# A nanobody against a phage head-tail adapter protein

The target was a phage head-tail adapter protein from Bacillales: MNEEFPHHVEFQIVGKVPDGGGGYKEDWVTVLDFNGFLDTPNSQELFQAQQLNYTLDRNLFYPYRTDVKEQMRCLFRYDSTVETYELVSKPQDQGGQRETMKLMLKLVPNG

The starting nanobody, numbered sequentially like the target, was: QVQLQESGGGLEQAGDSLRLSCAASGLTSRVYAMGWFRQAPGKEREFVAYIPVNTGRAYYTNSVKGRFTISRDNAKNTVYLQMNSLKPEDTAVYYCAREAEILASVDAEDYTYWGQGTQVTVSS

All structures and binding effects described here, however plausible, were predicted rather than measured.

## CDR1 and CDR3

The first step, R30S with I102L, was favored by the calculation. The binder's Arg30 had lacked a steady partner, whereas serine touched target Asp67. Ile102 had only grazed the target, but leucine settled against its Ile13 and Gln71. The pose also shifted, bringing binder Tyr32 onto target Val31 and Asp67, so neither substitution could be credited alone. This design became the reference, the basis for subsequent steps.

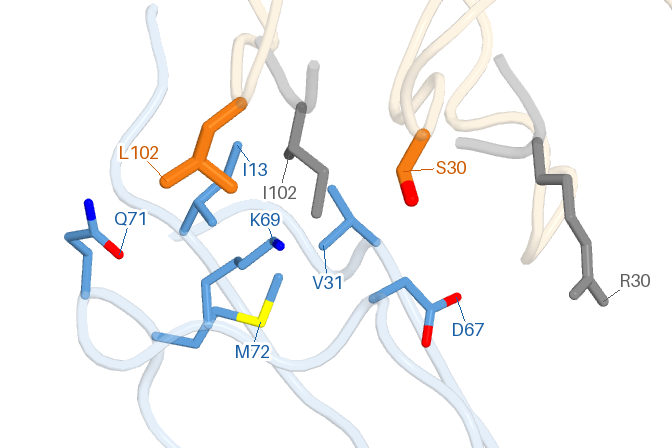
R30S and I102L near target Ile13, Asp67 and Gln71, with old side chains gray, new ones orange and target residues blue. In every panel, a dashed line is a polar contact in that particular model; only those that persist from model to model count as bonds in the text.

V106K with D110W was strongly disfavored by the calculation and discarded. Binder Val106 had formed a backbone hydrogen bond with target Lys16 and nestled against Val17, Pro18 and Tyr24, while binder Asp110 made a salt bridge to that lysine. The variant could not be placed reliably, perhaps because it added positive charge near Lys16 while removing a countercharge.

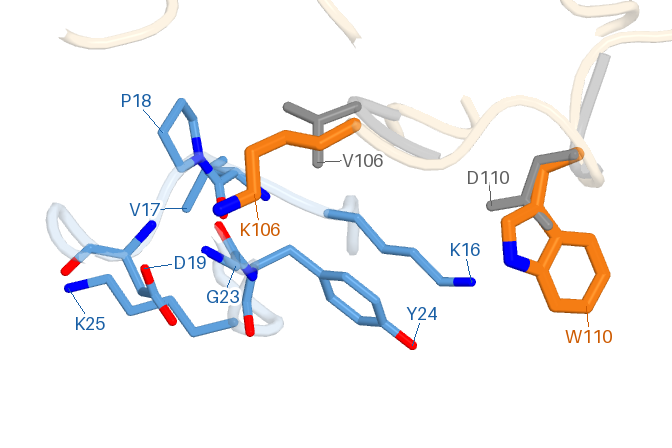
V106K and D110W, overlaid on the earlier design's pose, near target Lys16, Val17, Pro18 and Tyr24.

## CDR2 and its CDR3 neighbors

N54G was expected to reduce affinity greatly and was dropped. Binder Asn54 had rested on target Leu32, whereas glycine only brushed target Val31. The adjacent binder Thr55 gained a hydrogen bond to target Asp33 but lost its packing against Thr30, Val31 and Leu32. A side chain at position 54 may therefore have helped seat the loop.

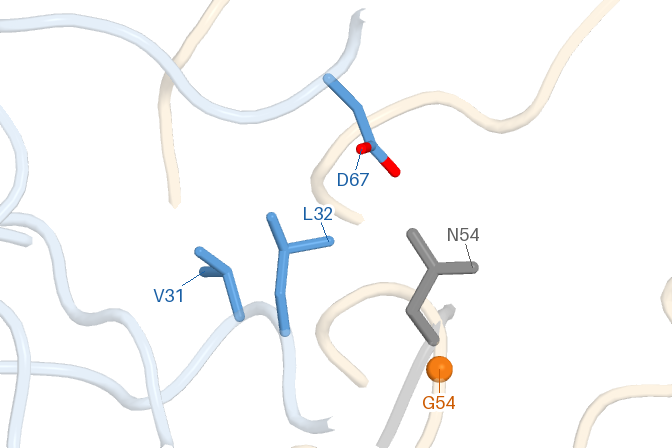
N54G beside target Val31, Leu32 and Asp67.

The calculation favored P52L, which became the reference. Binder Pro52 had touched target Val31, and the longer leucine reached Val29 as well, plausibly covering this nonpolar strand surface better. Binder Tyr32 also gained contact with target Leu32, although binder Arg57 lost its salt bridge to target Asp33.

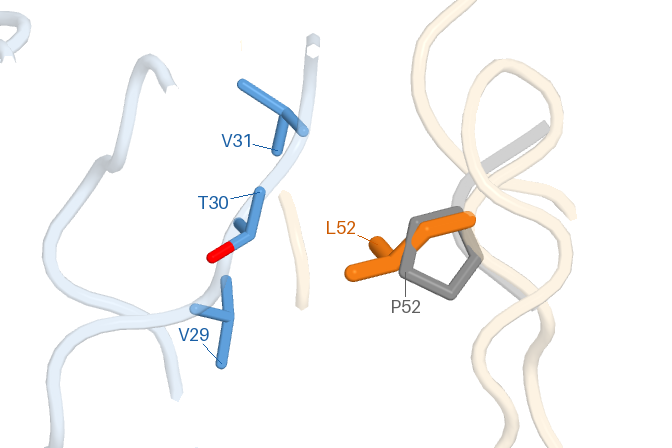
P52L beside target Val29, Thr30 and Val31.

Y50R with D107Q was expected to reduce affinity sharply and was not kept. Binder Tyr50 had hydrogen-bonded to the backbone of target Lys16, and binder Asp107 had paired with its charge. No dependable complex emerged for the variant, so the two substitutions could not be judged separately.

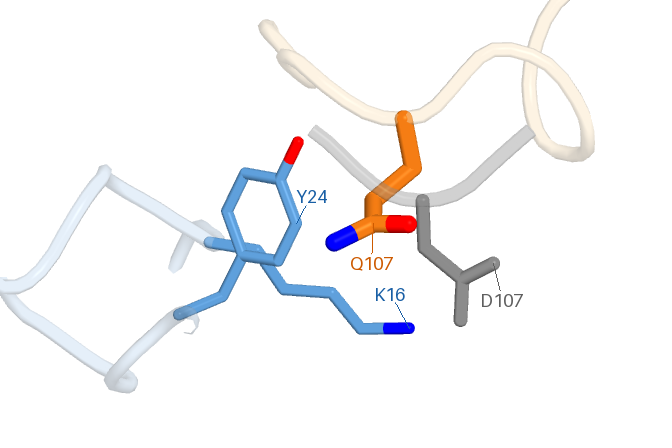
D107Q near target Lys16 and Tyr24.

D107P left the expected affinity about the same, and the reference stood. Proline traded the salt bridge for packing against target Lys16 and Tyr24, while binder Val106 lost its hold on the lysine. That salt bridge thus appeared replaceable, casting suspicion on Y50R in the preceding step.

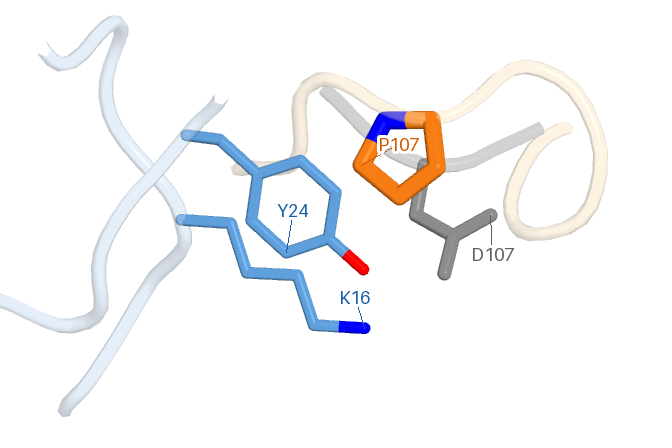
D107P near target Lys16 and Tyr24.

R57T with D107E was expected to enhance affinity, and both were carried forward. Binder Arg57 had by now only skimmed target Thr30, and threonine found no steady partner. Glu107 lay against target Lys16 and Tyr24 instead of forming aspartate's salt bridge. Either that packing or the removal of an underused arginine could have helped.

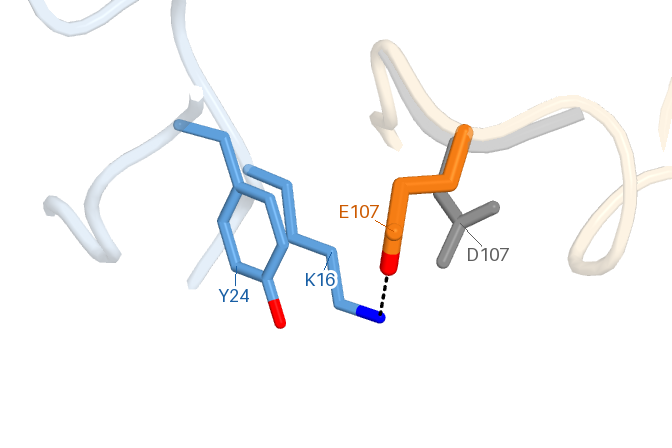
D107E near target Lys16 and Tyr24.

Y50H was heavily disfavored by the calculation and set aside. The shorter histidine lost tyrosine's hydrogen bond to the target Lys16 backbone and made no lasting contact. Binder Ser30 and Tyr32 also lost contacts, despite gains in CDR3, suggesting that Tyr50 helped orient the whole nanobody.

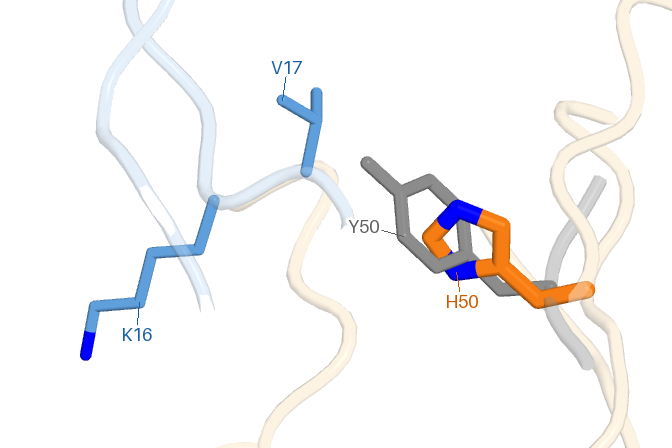
Y50H near target Lys16 and Val17.

The calculation was essentially indifferent to Y59F, so tyrosine stayed. Both rings covered target Val17, Pro18 and Val29, implying that the hydroxyl added little on this nonpolar patch.

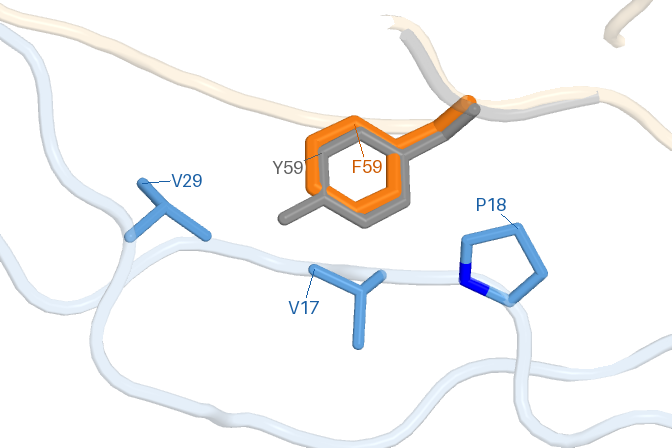
Y59F beside target Val17, Pro18 and Val29.

N54F with S105E was disfavored by the calculation and not retained. Phenylalanine touched target Leu32, as asparagine had. Glu105, despite its complementary charge, made less contact with target Lys16 than serine had, and binder Val106 lost its backbone bond to that lysine. The framework's Asn62 also lost a hydrogen bond to target Gly20, so the disturbance was not purely local.

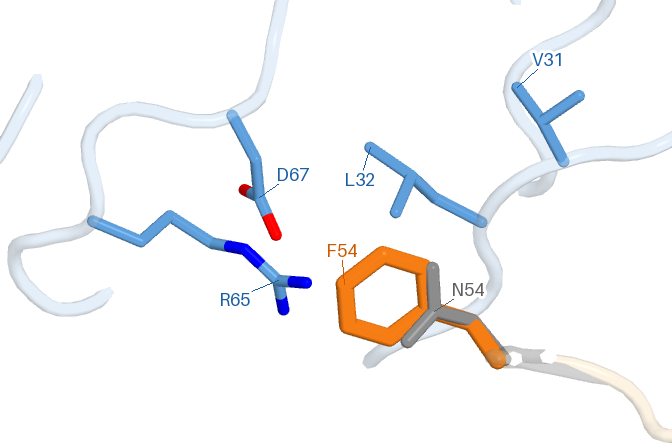
N54F near target Val31, Leu32, Arg65 and Asp67.

L52I with E107K brought no appreciable change in expected affinity, and the reference remained. In this comparison binder Leu52 touched only target Val29, while isoleucine also reached Val31. Lys107 kept contact with target Tyr24 but not Lys16. Unless the effects canceled, position 52 accepted either aliphatic isomer and position 107 tolerated charge reversal.

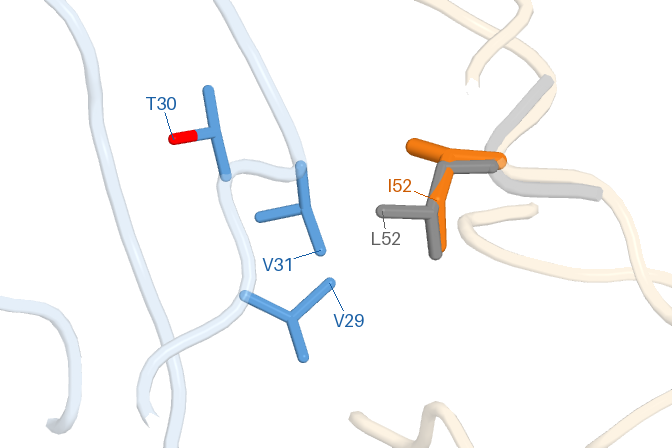
L52I beside target Val29, Thr30 and Val31.

N54R with Y59I was expected to reduce affinity and was abandoned. Arginine kept the contact with target Leu32 and formed a salt bridge to Asp67, but approached the like charge of target Arg65. Isoleucine retained only Pro18 from the target patch that Tyr59 had covered. Repulsion, lost coverage or both may have outweighed the new ion pair.

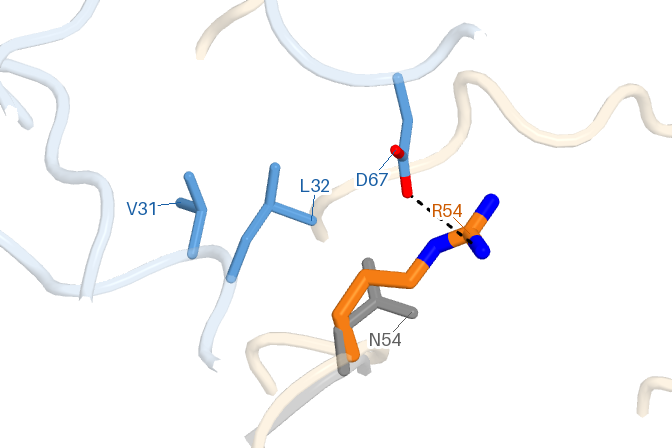
N54R near target Val31, Leu32 and Asp67.

## Nonpolar faces and the Lys16 strand

The calculation strongly disfavored Y32E with Y59A, and neither was kept. Binder Tyr32 had lain against target Val31, Leu32, Asp67 and Met72 and hydrogen-bonded to the Asp67 backbone. Glutamate, seemingly ill suited to a largely nonpolar site beside an acid, held none of these contacts. Ala59 touched only target Pro18, and binder Tyr50 lost its hydrogen bond.

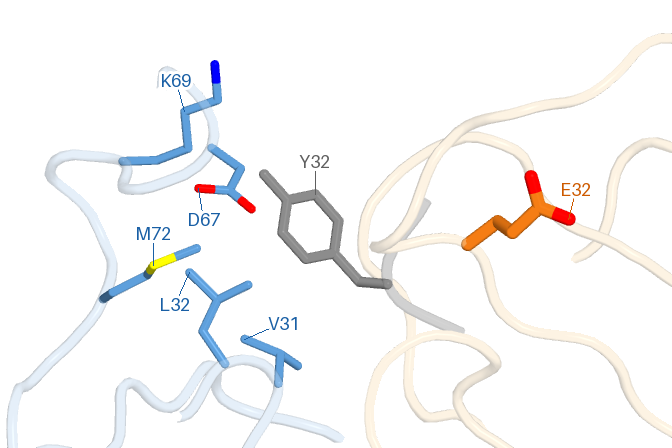
Y32E near target Val31, Leu32, Asp67 and Met72.

S105N was expected to reduce affinity, so serine remained. Asparagine still touched target Lys16, but binder Val106 lost its backbone bond there, as it had in the S105E variant. Larger side chains at position 105 may have hindered the close approach of the two backbones.

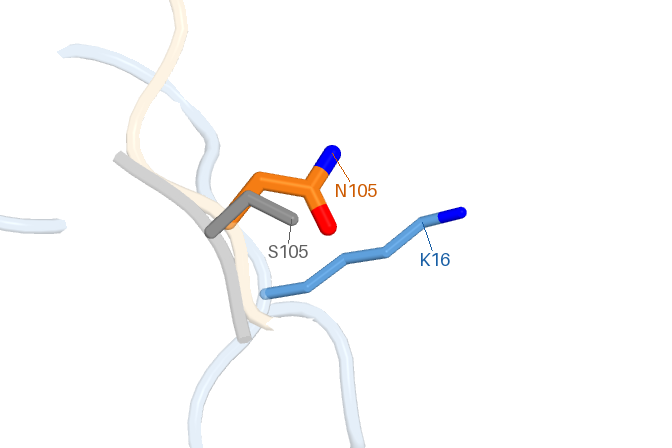
S105N beside target Lys16.

For Y32V with L52K, a large reduction in affinity was expected, and the pair was dropped. The variant yielded no trustworthy binding arrangement. Valine lacked the reach and hydroxyl of binder Tyr32, while lysine introduced charge where leucine had met target Val29. Either could have been responsible.

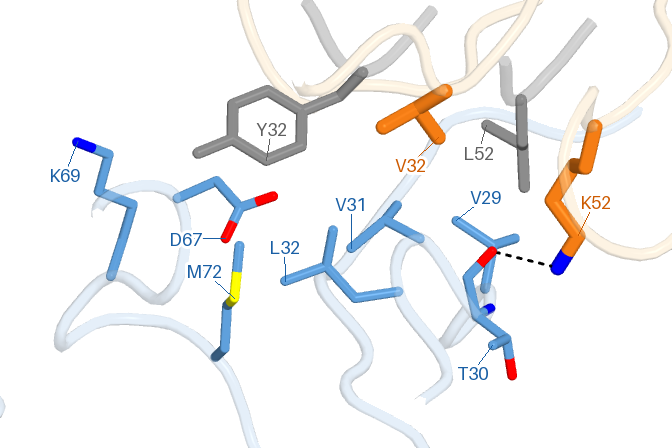
Y32V and L52K near target Val29, Val31, Leu32, Asp67 and Met72.

L103M was neither favored nor disfavored by the calculation and was not adopted. Both side chains merely grazed target Ile13, consistent with a peripheral position.

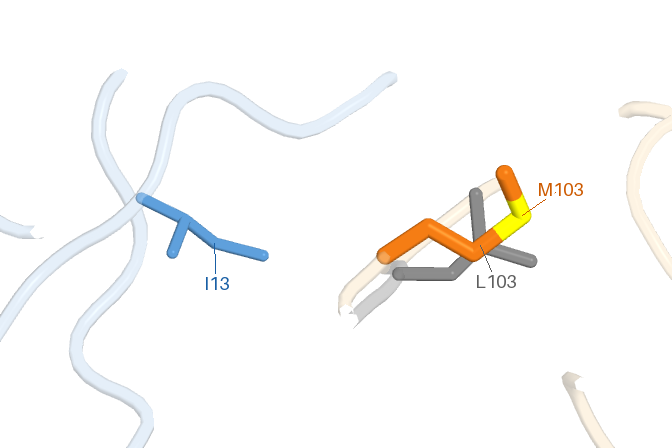
L103M near target Ile13.

Y59F with L102M left the expected affinity virtually unchanged, and the reference stood. Phenylalanine again preserved tyrosine's contacts, and methionine, like leucine, lay against target Ile13, Lys69, Gln71 and Met72. Either flexible nonpolar side chain apparently suited this site.

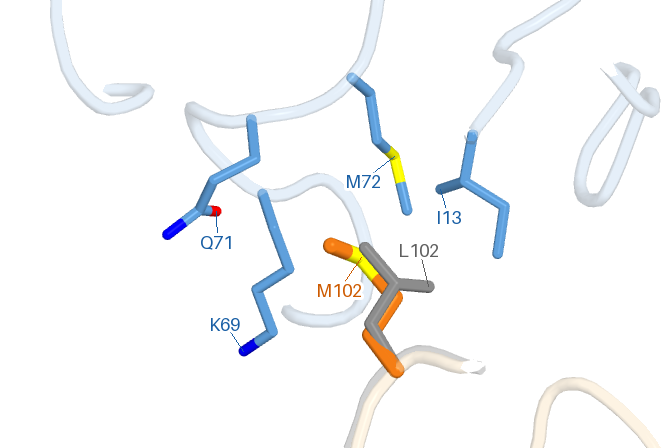
L102M among target Ile13, Lys69, Gln71 and Met72.

## The interface as a whole

The best design carried R30S, P52L, R57T, I102L and D107E. It had a confidently modeled interface and was expected to bind far more strongly than the starting nanobody.

Its sequence was: QVQLQESGGGLEQAGDSLRLSCAASGLTSSVYAMGWFRQAPGKEREFVAYILVNTGTAYYTNSVKGRFTISRDNAKNTVYLQMNSLKPEDTAVYYCAREAELLASVEAEDYTYWGQGTQVTVSS

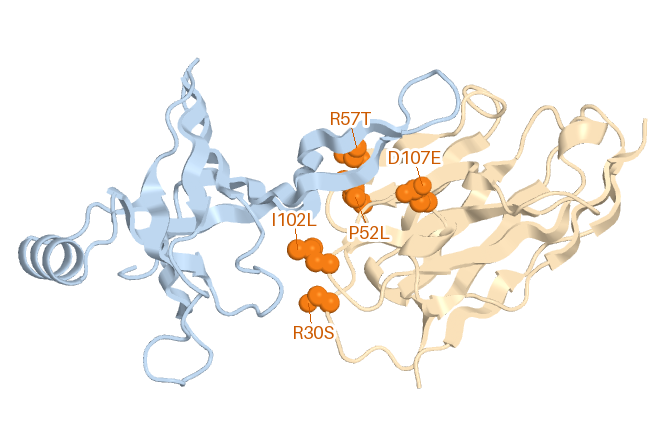
The final complex, with the target pale blue, the binder pale orange and side chains that differ from the start as orange spheres.

The predictions favored a binder that gripped the strand around target Lys16. Binder Tyr50, whose replacement was costly even on its own, hydrogen-bonded to that residue's backbone, as did the backbones of Ala104 and Val106. A small serine at position 105 suited this arrangement. Compact, nonpolar Val106 and acidic Asp110 also appeared worth preserving, though they were only changed together.

Around this anchor, the calculation favored nonpolar coverage of the target: an aromatic ring at binder position 59 over Val17, Pro18 and Val29, leucine or isoleucine at 52 against Val29, and leucine or methionine at 102 between Ile13 and Met72. Tyrosine at 32 combined packing with a hydrogen bond to the target Asp67 backbone, although it was never replaced alone. Asn54 and Thr55 were seated along the target strand bearing Leu32. Positions 103 and 107 were more permissive.

The predictions argued against glycine at binder position 54, histidine at 50 and enlargement at 105. With less certainty, because the substitutions came in pairs, they also argued against removing the aromatic rings at 32 and 59 or placing positive charge at 50, 52, 54 or 106. Overall, backbone hydrogen bonds and nonpolar fit appeared to matter more than additional salt bridges.